Student: The target is a bacterial SnoaL-like polyketide cyclase.

Target sequence: MTTVRELIGKFETMINTADEALAAELIAEDAIFYAPTQPEPLKGSKGYLAIVYMMRSAFSDVQWHLEDCVAEQDKIAVCWTCTGTHDGNFMGHPATNKSFKVRCMNFYELRNGKFISDIGCPDILGILIQTGMIQP

Starting minibinder: SMDLSNFDPKKFAKMSDKEKLEYLLEKDDSESEDVEKFREAIEKGDIEGAKEHARNILEDNPLWLMILNVLKP

Structure prediction before any mutation:
Amino acid sequence: MTTVRELIGKFETMINTADEALAAELIAEDAIFYAPTQPEPLKGSKGYLAIVYMMRSAFSDVQWHLEDCVAEQDKIAVCWTCTGTHDGNFMGHPATNKSFKVRCMNFYELRNGKFISDIGCPDILGILIQTGMIQP
Amino acid sequence: SMDLSNFDPKKFAKMSDKEKLEYLLEKDDSESEDVEKFREAIEKGDIEGAKEHARNILEDNPLWLMILNVLKP
């Protein structure tokens, strides 16, 4: 039986490497995810990986590091630290080559040991300000 | 659909905006009407029209999120 800690460890590896086989193992085909500015959901492991690829295309060295997690039944709340260098395009902004370090909060739901949803609150404002894409 | 199995983010990041779009479009093997209209909008400099077509494509090909990042706000 896979523990919560083992499950989140695999998820961390999957998002840090864009591992398609891990994504298919962890994520239900009917899972629902939302990209930050897009109102329609993306589906399944391919939908989640599209968000990961989008981030990697803007921040080639992007990494998520597990800070803490709390689990109860089929719900997992995770605090990530996200780091990266703005060396690609993000939301139409050309590279600034500045780095960021922010927190991202995610609330995952599971069904039969697979992820079926992710309600995320990434610190997009922090990324935009720290990299100079916007000025406060 | 796009095949990004050999995608190298560091090499991609060094491309110009034109090279990035060409790279991503070359990886998309679909023949949909929306992809053709996207190419036409880009050629004419119609960025808002291009975004509209790209958003329509997301339902069938979510990797078009990468294309949306390249397009100016």

Tutor: All structures and outcomes here come from a prediction model and may not reflect real binding.

Student: The first round combines L65K and M66F in binder helix 5. L65 packs against target A35, Q38, A50, I51 and M54, and M66 against Y53 and S57. Is this a predicted downgrade?

Tutor: Yes, a large one. The model finds no convincing pose. Lysine brings charge to a mostly nonpolar patch and phenylalanine is rigid, so either could be responsible. The starting design remains our reference.

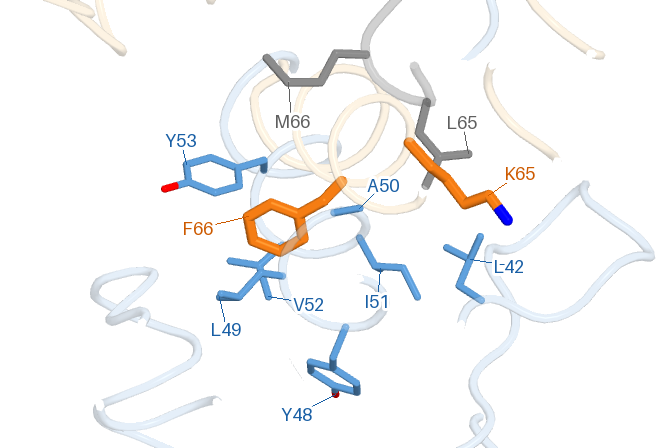
L65K and M66F overlaid on the reference pose near target A50, I51 and Y53, with old side chains gray, new ones orange and target residues blue. The close-ups each come from a single predicted structure, whose polar contacts are dashed; the text goes by what most predictions agree on, which may be fewer bonds.

Student: Next come A13Y in helix 1, where alanine touches target D87, and L58F in helix 4, where leucine touches target Q38. Do they weaken or strengthen predicted binding?

Tutor: They weaken it greatly, leaving no reliable placement. One or both rings may be too bulky.

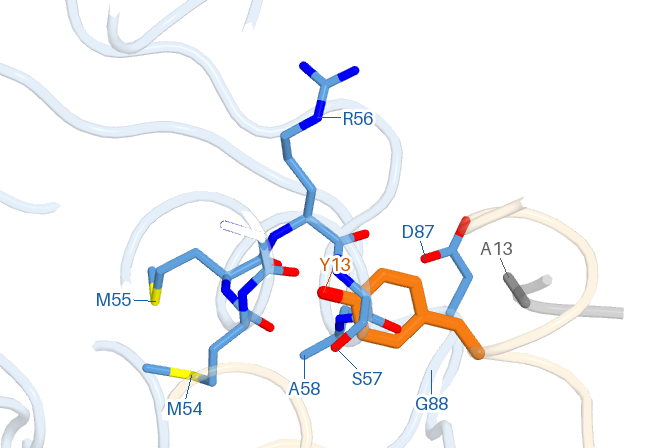
A13Y overlaid on the reference pose near target S57, D87 and G88.

Student: Now P62L with N69Y, both in helix 5. P62 contacts target L42, G47 and A50. N69 packs on M54, N89 and F90 and hydrogen-bonds to the target backbone at N89, M91 and G92. Is the pair expected to be beneficial?

Tutor: No, it is highly detrimental, and the pose becomes uncertain. Losing either proline's compact ring or asparagine's amide could explain that.

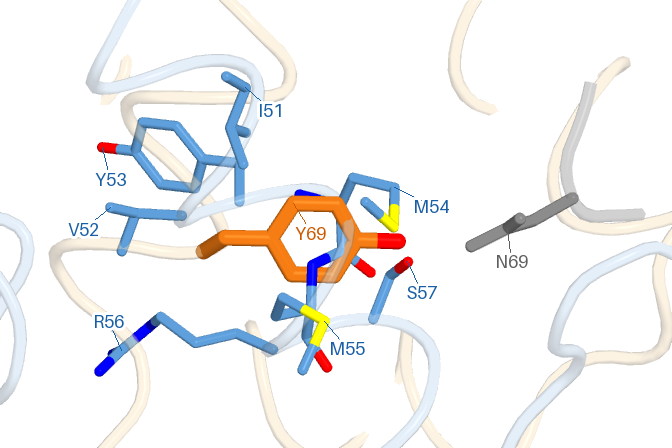
N69Y overlaid on the reference pose near target Y53, M54 and S57.

Student: K20 in helix 2 hydrogen-bonds to target N89, while L68 in helix 5 only grazes target Q38. Should K20R with L68F count as a predicted downgrade?

Tutor: Yes, a severe one. With no trustworthy pose, the contacts cannot say which mutation matters.

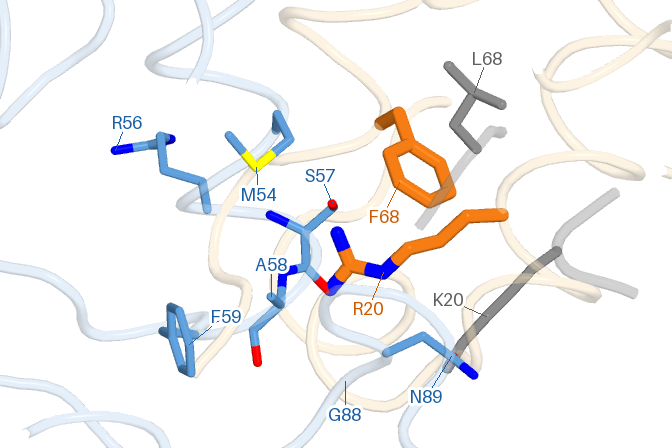
K20R and L68F overlaid on the reference pose near target S57, G88 and N89.

Student: What about P62T alone, replacing the proline against target L42, G47 and A50? Does modelled binding weaken or strengthen?

Tutor: It weakens. T62 keeps only A50, and the binder's L63 loses target A50 and Y53. Proline probably both fits this surface and shapes the start of the helix.

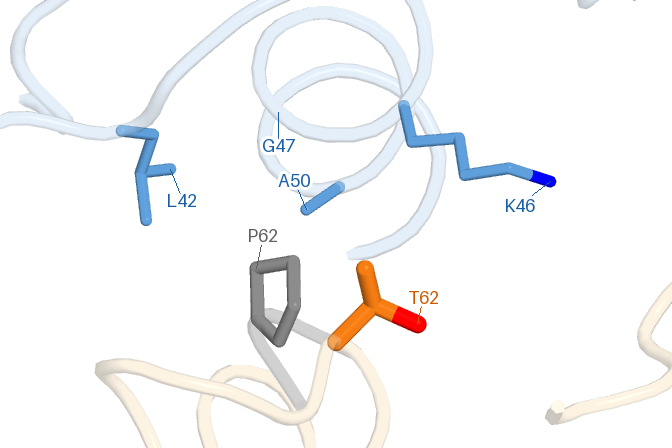
P62T beside target L42, K46, G47 and A50.

Student: M66Q changes the methionine lying on target Y53 and S57. Is it predicted to help engagement?

Tutor: No, it hurts badly, and no dependable pose emerges. Glutamine is similar in length but polar, which suggests this spot needs a nonpolar chain.

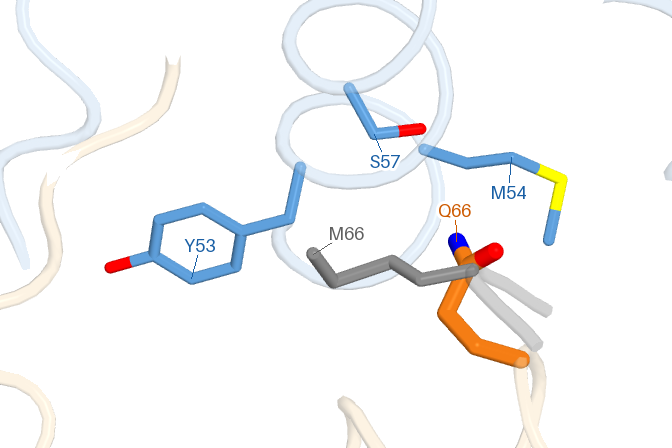
M66Q beside target Y53, M54 and S57.

Student: V70 in helix 5 packs against target N89. Is V70T a downgrade in the predictions?

Tutor: Yes, a steep one. T70 only brushes N89, and binder L58, L65 and N69 lose target Q38, A35 and F90, respectively. Swapping a methyl for a hydroxyl seems to loosen packing well beyond the site.

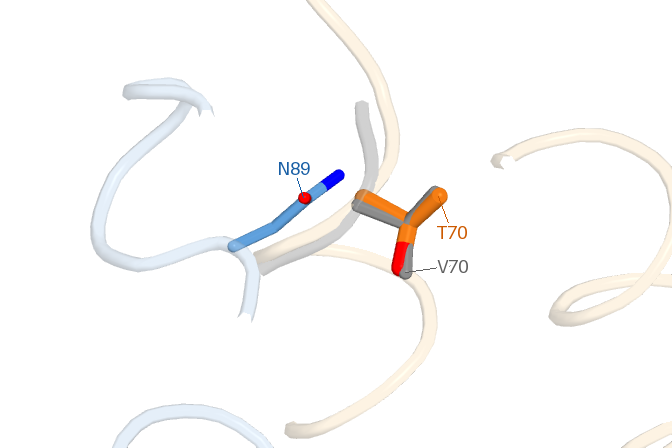
V70T beside target N89.

Student: N69Q lengthens the residue that touches target M54 and the loop from N89 to G92. Is binding expected to weaken or strengthen?

Tutor: To strengthen, so this becomes the reference. Q69 keeps M54 but leaves that loop and hydrogen-bonds to target T37. The binder shifts: D17 and K20 release target N89, P62 trades A50 for K46, and L4 gains a backbone hydrogen bond with Y53. The extra methylene probably lets the amide reach a new partner, outweighing the losses and the new proximity of binder D3 to the like-charged target E20.

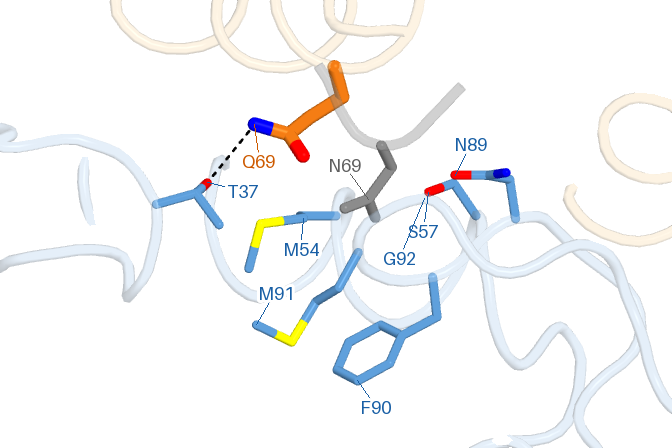
N69Q among target T37, M54 and N89 through G92.

Student: Now L58P with Q69N. In this reference, L58 touches target L42, and Q69 contacts T37 and M54. Can the pair be regarded as beneficial in the model?

Tutor: No, it is strongly detrimental. The pose shifts again, and N69, D17 and K20 regain the target's N89 loop. P58 makes no lasting contact, and binder L4 and F7 lose interactions with target Y53. Undoing N69Q likely costs something, and proline may also disturb helix 4.

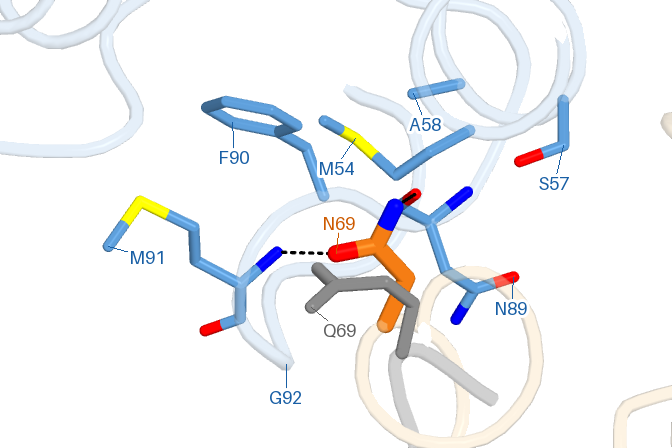
Q69N near target M54, N89 and F90, with the old binder overlaid on the new pose.

Student: K72, late in helix 5, has no persistent target contact. Is K72Y a predicted downgrade?

Tutor: Yes, a major one, with no credible pose. The old contacts don't explain it, though a ring may fit poorly where a flexible, charged chain was.

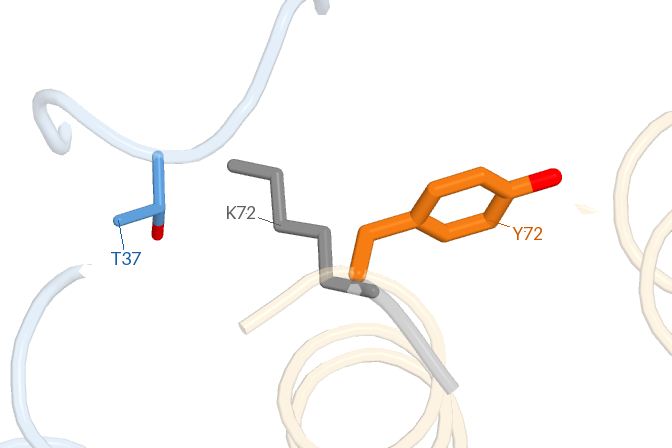
K72Y near target T37.

Student: This round combines F7L, K10H and M66E. F7, in the opening loop, and M66 both pack on target Y53, while K10 in helix 1 touches target S60. Weaker or stronger predicted binding?

Tutor: Much weaker, and the model cannot settle on a placement. Glutamate at 66 is a suspect given the glutamine result, but the three effects cannot be separated.

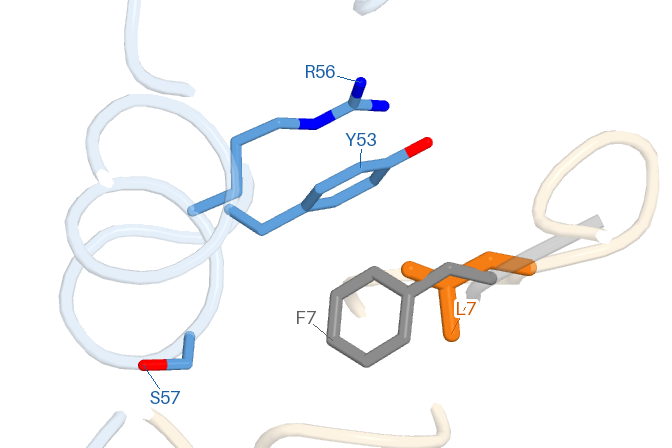
F7L overlaid on the reference pose near target Y53, R56 and S57.

Student: Is M66T alone, replacing that methionine against target Y53, expected to be beneficial?

Tutor: No, it is very harmful, again without a reliable pose. Every substitution tried here is consistent with a need for a long, flexible, nonpolar side chain.

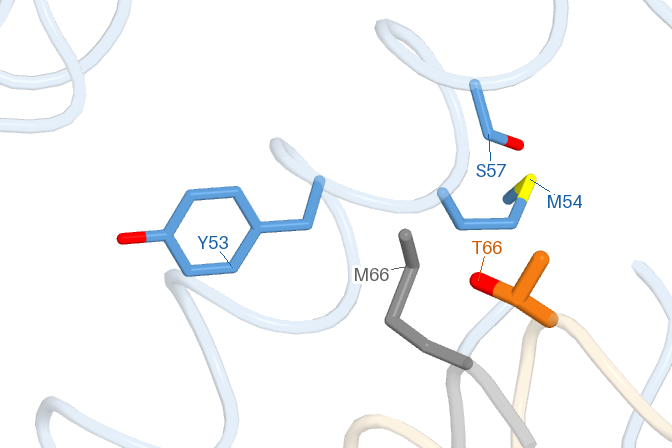
M66T beside target Y53, M54 and S57.

Student: Next is A13I with P73Q. A13 touches target D87, and the terminal P73 now has no regular partner. Is this a computed downgrade?

Tutor: No, an upgrade, and both mutations enter the reference. I13 packs on target S57, S60, D87 and G88, and Q73 on N89. Binder M2 gains a backbone hydrogen bond with target K46, as do L4 and S5 with E20. Isoleucine plausibly fills space that alanine left empty, although either mutation could contribute.

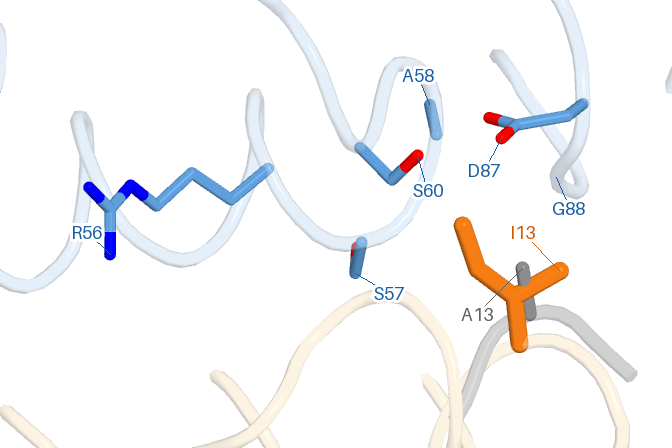
A13I among target S57, S60, D87 and G88.

Student: S5 in the opening loop has that backbone bond with target E20, and F12 in helix 1 rests on target S57. Does S5Y with F12W weaken or strengthen modelled binding?

Tutor: It weakens it sharply. Y5 packs on and hydrogen-bonds to E20, and W12 still touches S57. However, binder M2 and L63 lose target K46, and L4 loses its bond with E20. The added bulk may displace neighbouring contacts.

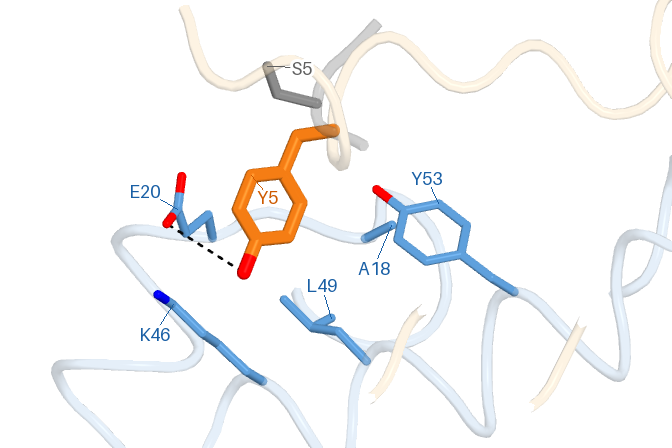
S5Y near target E20, K46 and Y53.

Student: Now E22L, I57V and L63Y. E22 in helix 2 and I57 in helix 4 make no steady target contact, while L63 in helix 5 packs on target K46, L49, A50 and Y53. Is the set predicted to be beneficial?

Tutor: Yes, and all three are carried forward. Y63 keeps those partners, and also packs on and hydrogen-bonds to target E20. Binder M66 regains target S57 and D3 no longer sits close to E20, though M2 and L4 lose their bonds with K46 and E20. Tyrosine suits a nonpolar patch with an acid at its edge, making it the likeliest cause. L22 and V57 remain off the interface but could matter through the fold.

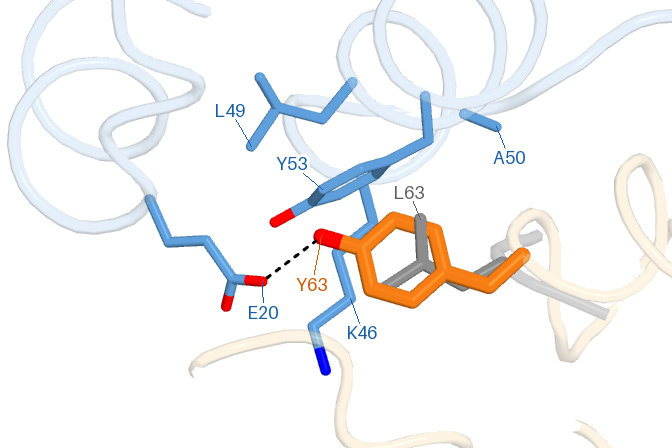
L63Y among target E20, K46, L49, A50 and Y53.

Student: K10 now hydrogen-bonds to target S60. Should K10Y be considered a predicted downgrade?

Tutor: Yes, a large one, with no convincing pose. A stiff ring probably cannot reproduce lysine's reach to S60, so the reference stands.

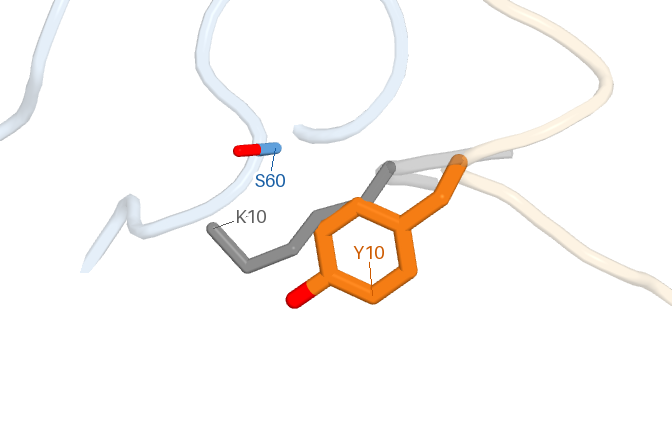
K10Y overlaid on the reference pose near target S60.

Student: Which design is best overall?

Tutor: The one carrying A13I, E22L, I57V, L63Y, N69Q and P73Q. It is predicted to bind far better than the start, with a confidently modelled interface.

Final sequence: SMDLSNFDPKKFIKMSDKEKLLYLLEKDDSESEDVEKFREAIEKGDIEGAKEHARNVLEDNPYWLMILQVLKQ

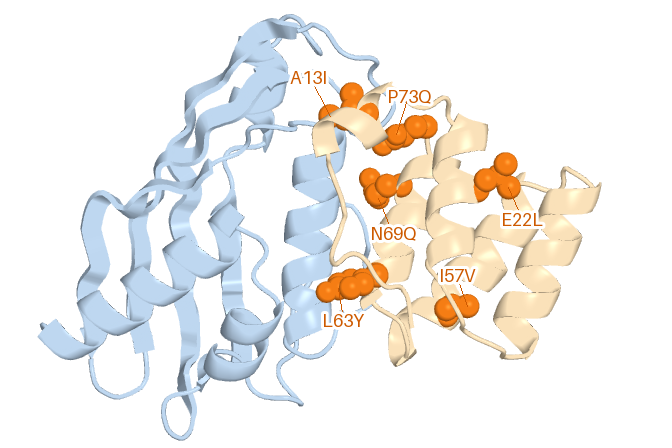
The final complex, with the target pale blue, the binder pale orange and side chains that differ from the start as orange spheres.

Student: So what does this target want from a binder?

Tutor: The predictions favor nonpolar packing along the target helix from K46 to S57, bordered by hydrogen bonds. Binder helix 5 supplies much of it: compact P62, aliphatic L65, flexible M66, and Y63, whose hydroxyl reaches target E20. Glutamine is preferred over asparagine at 69, where it reaches target T37. Lysine is worth keeping at 72, which in the final model bonds to target Q38 and the T37 backbone.

Elsewhere, binder L4 and F7 cover target Y53, I13 offers moderate nonpolar bulk near D87, and K10 bonds to S60. The predictions argue against polar replacements at binder positions 62, 66 and 70, and against tyrosine at 10 or 72. Added bulk appears to pay only where it extends contact while preserving the surrounding packing.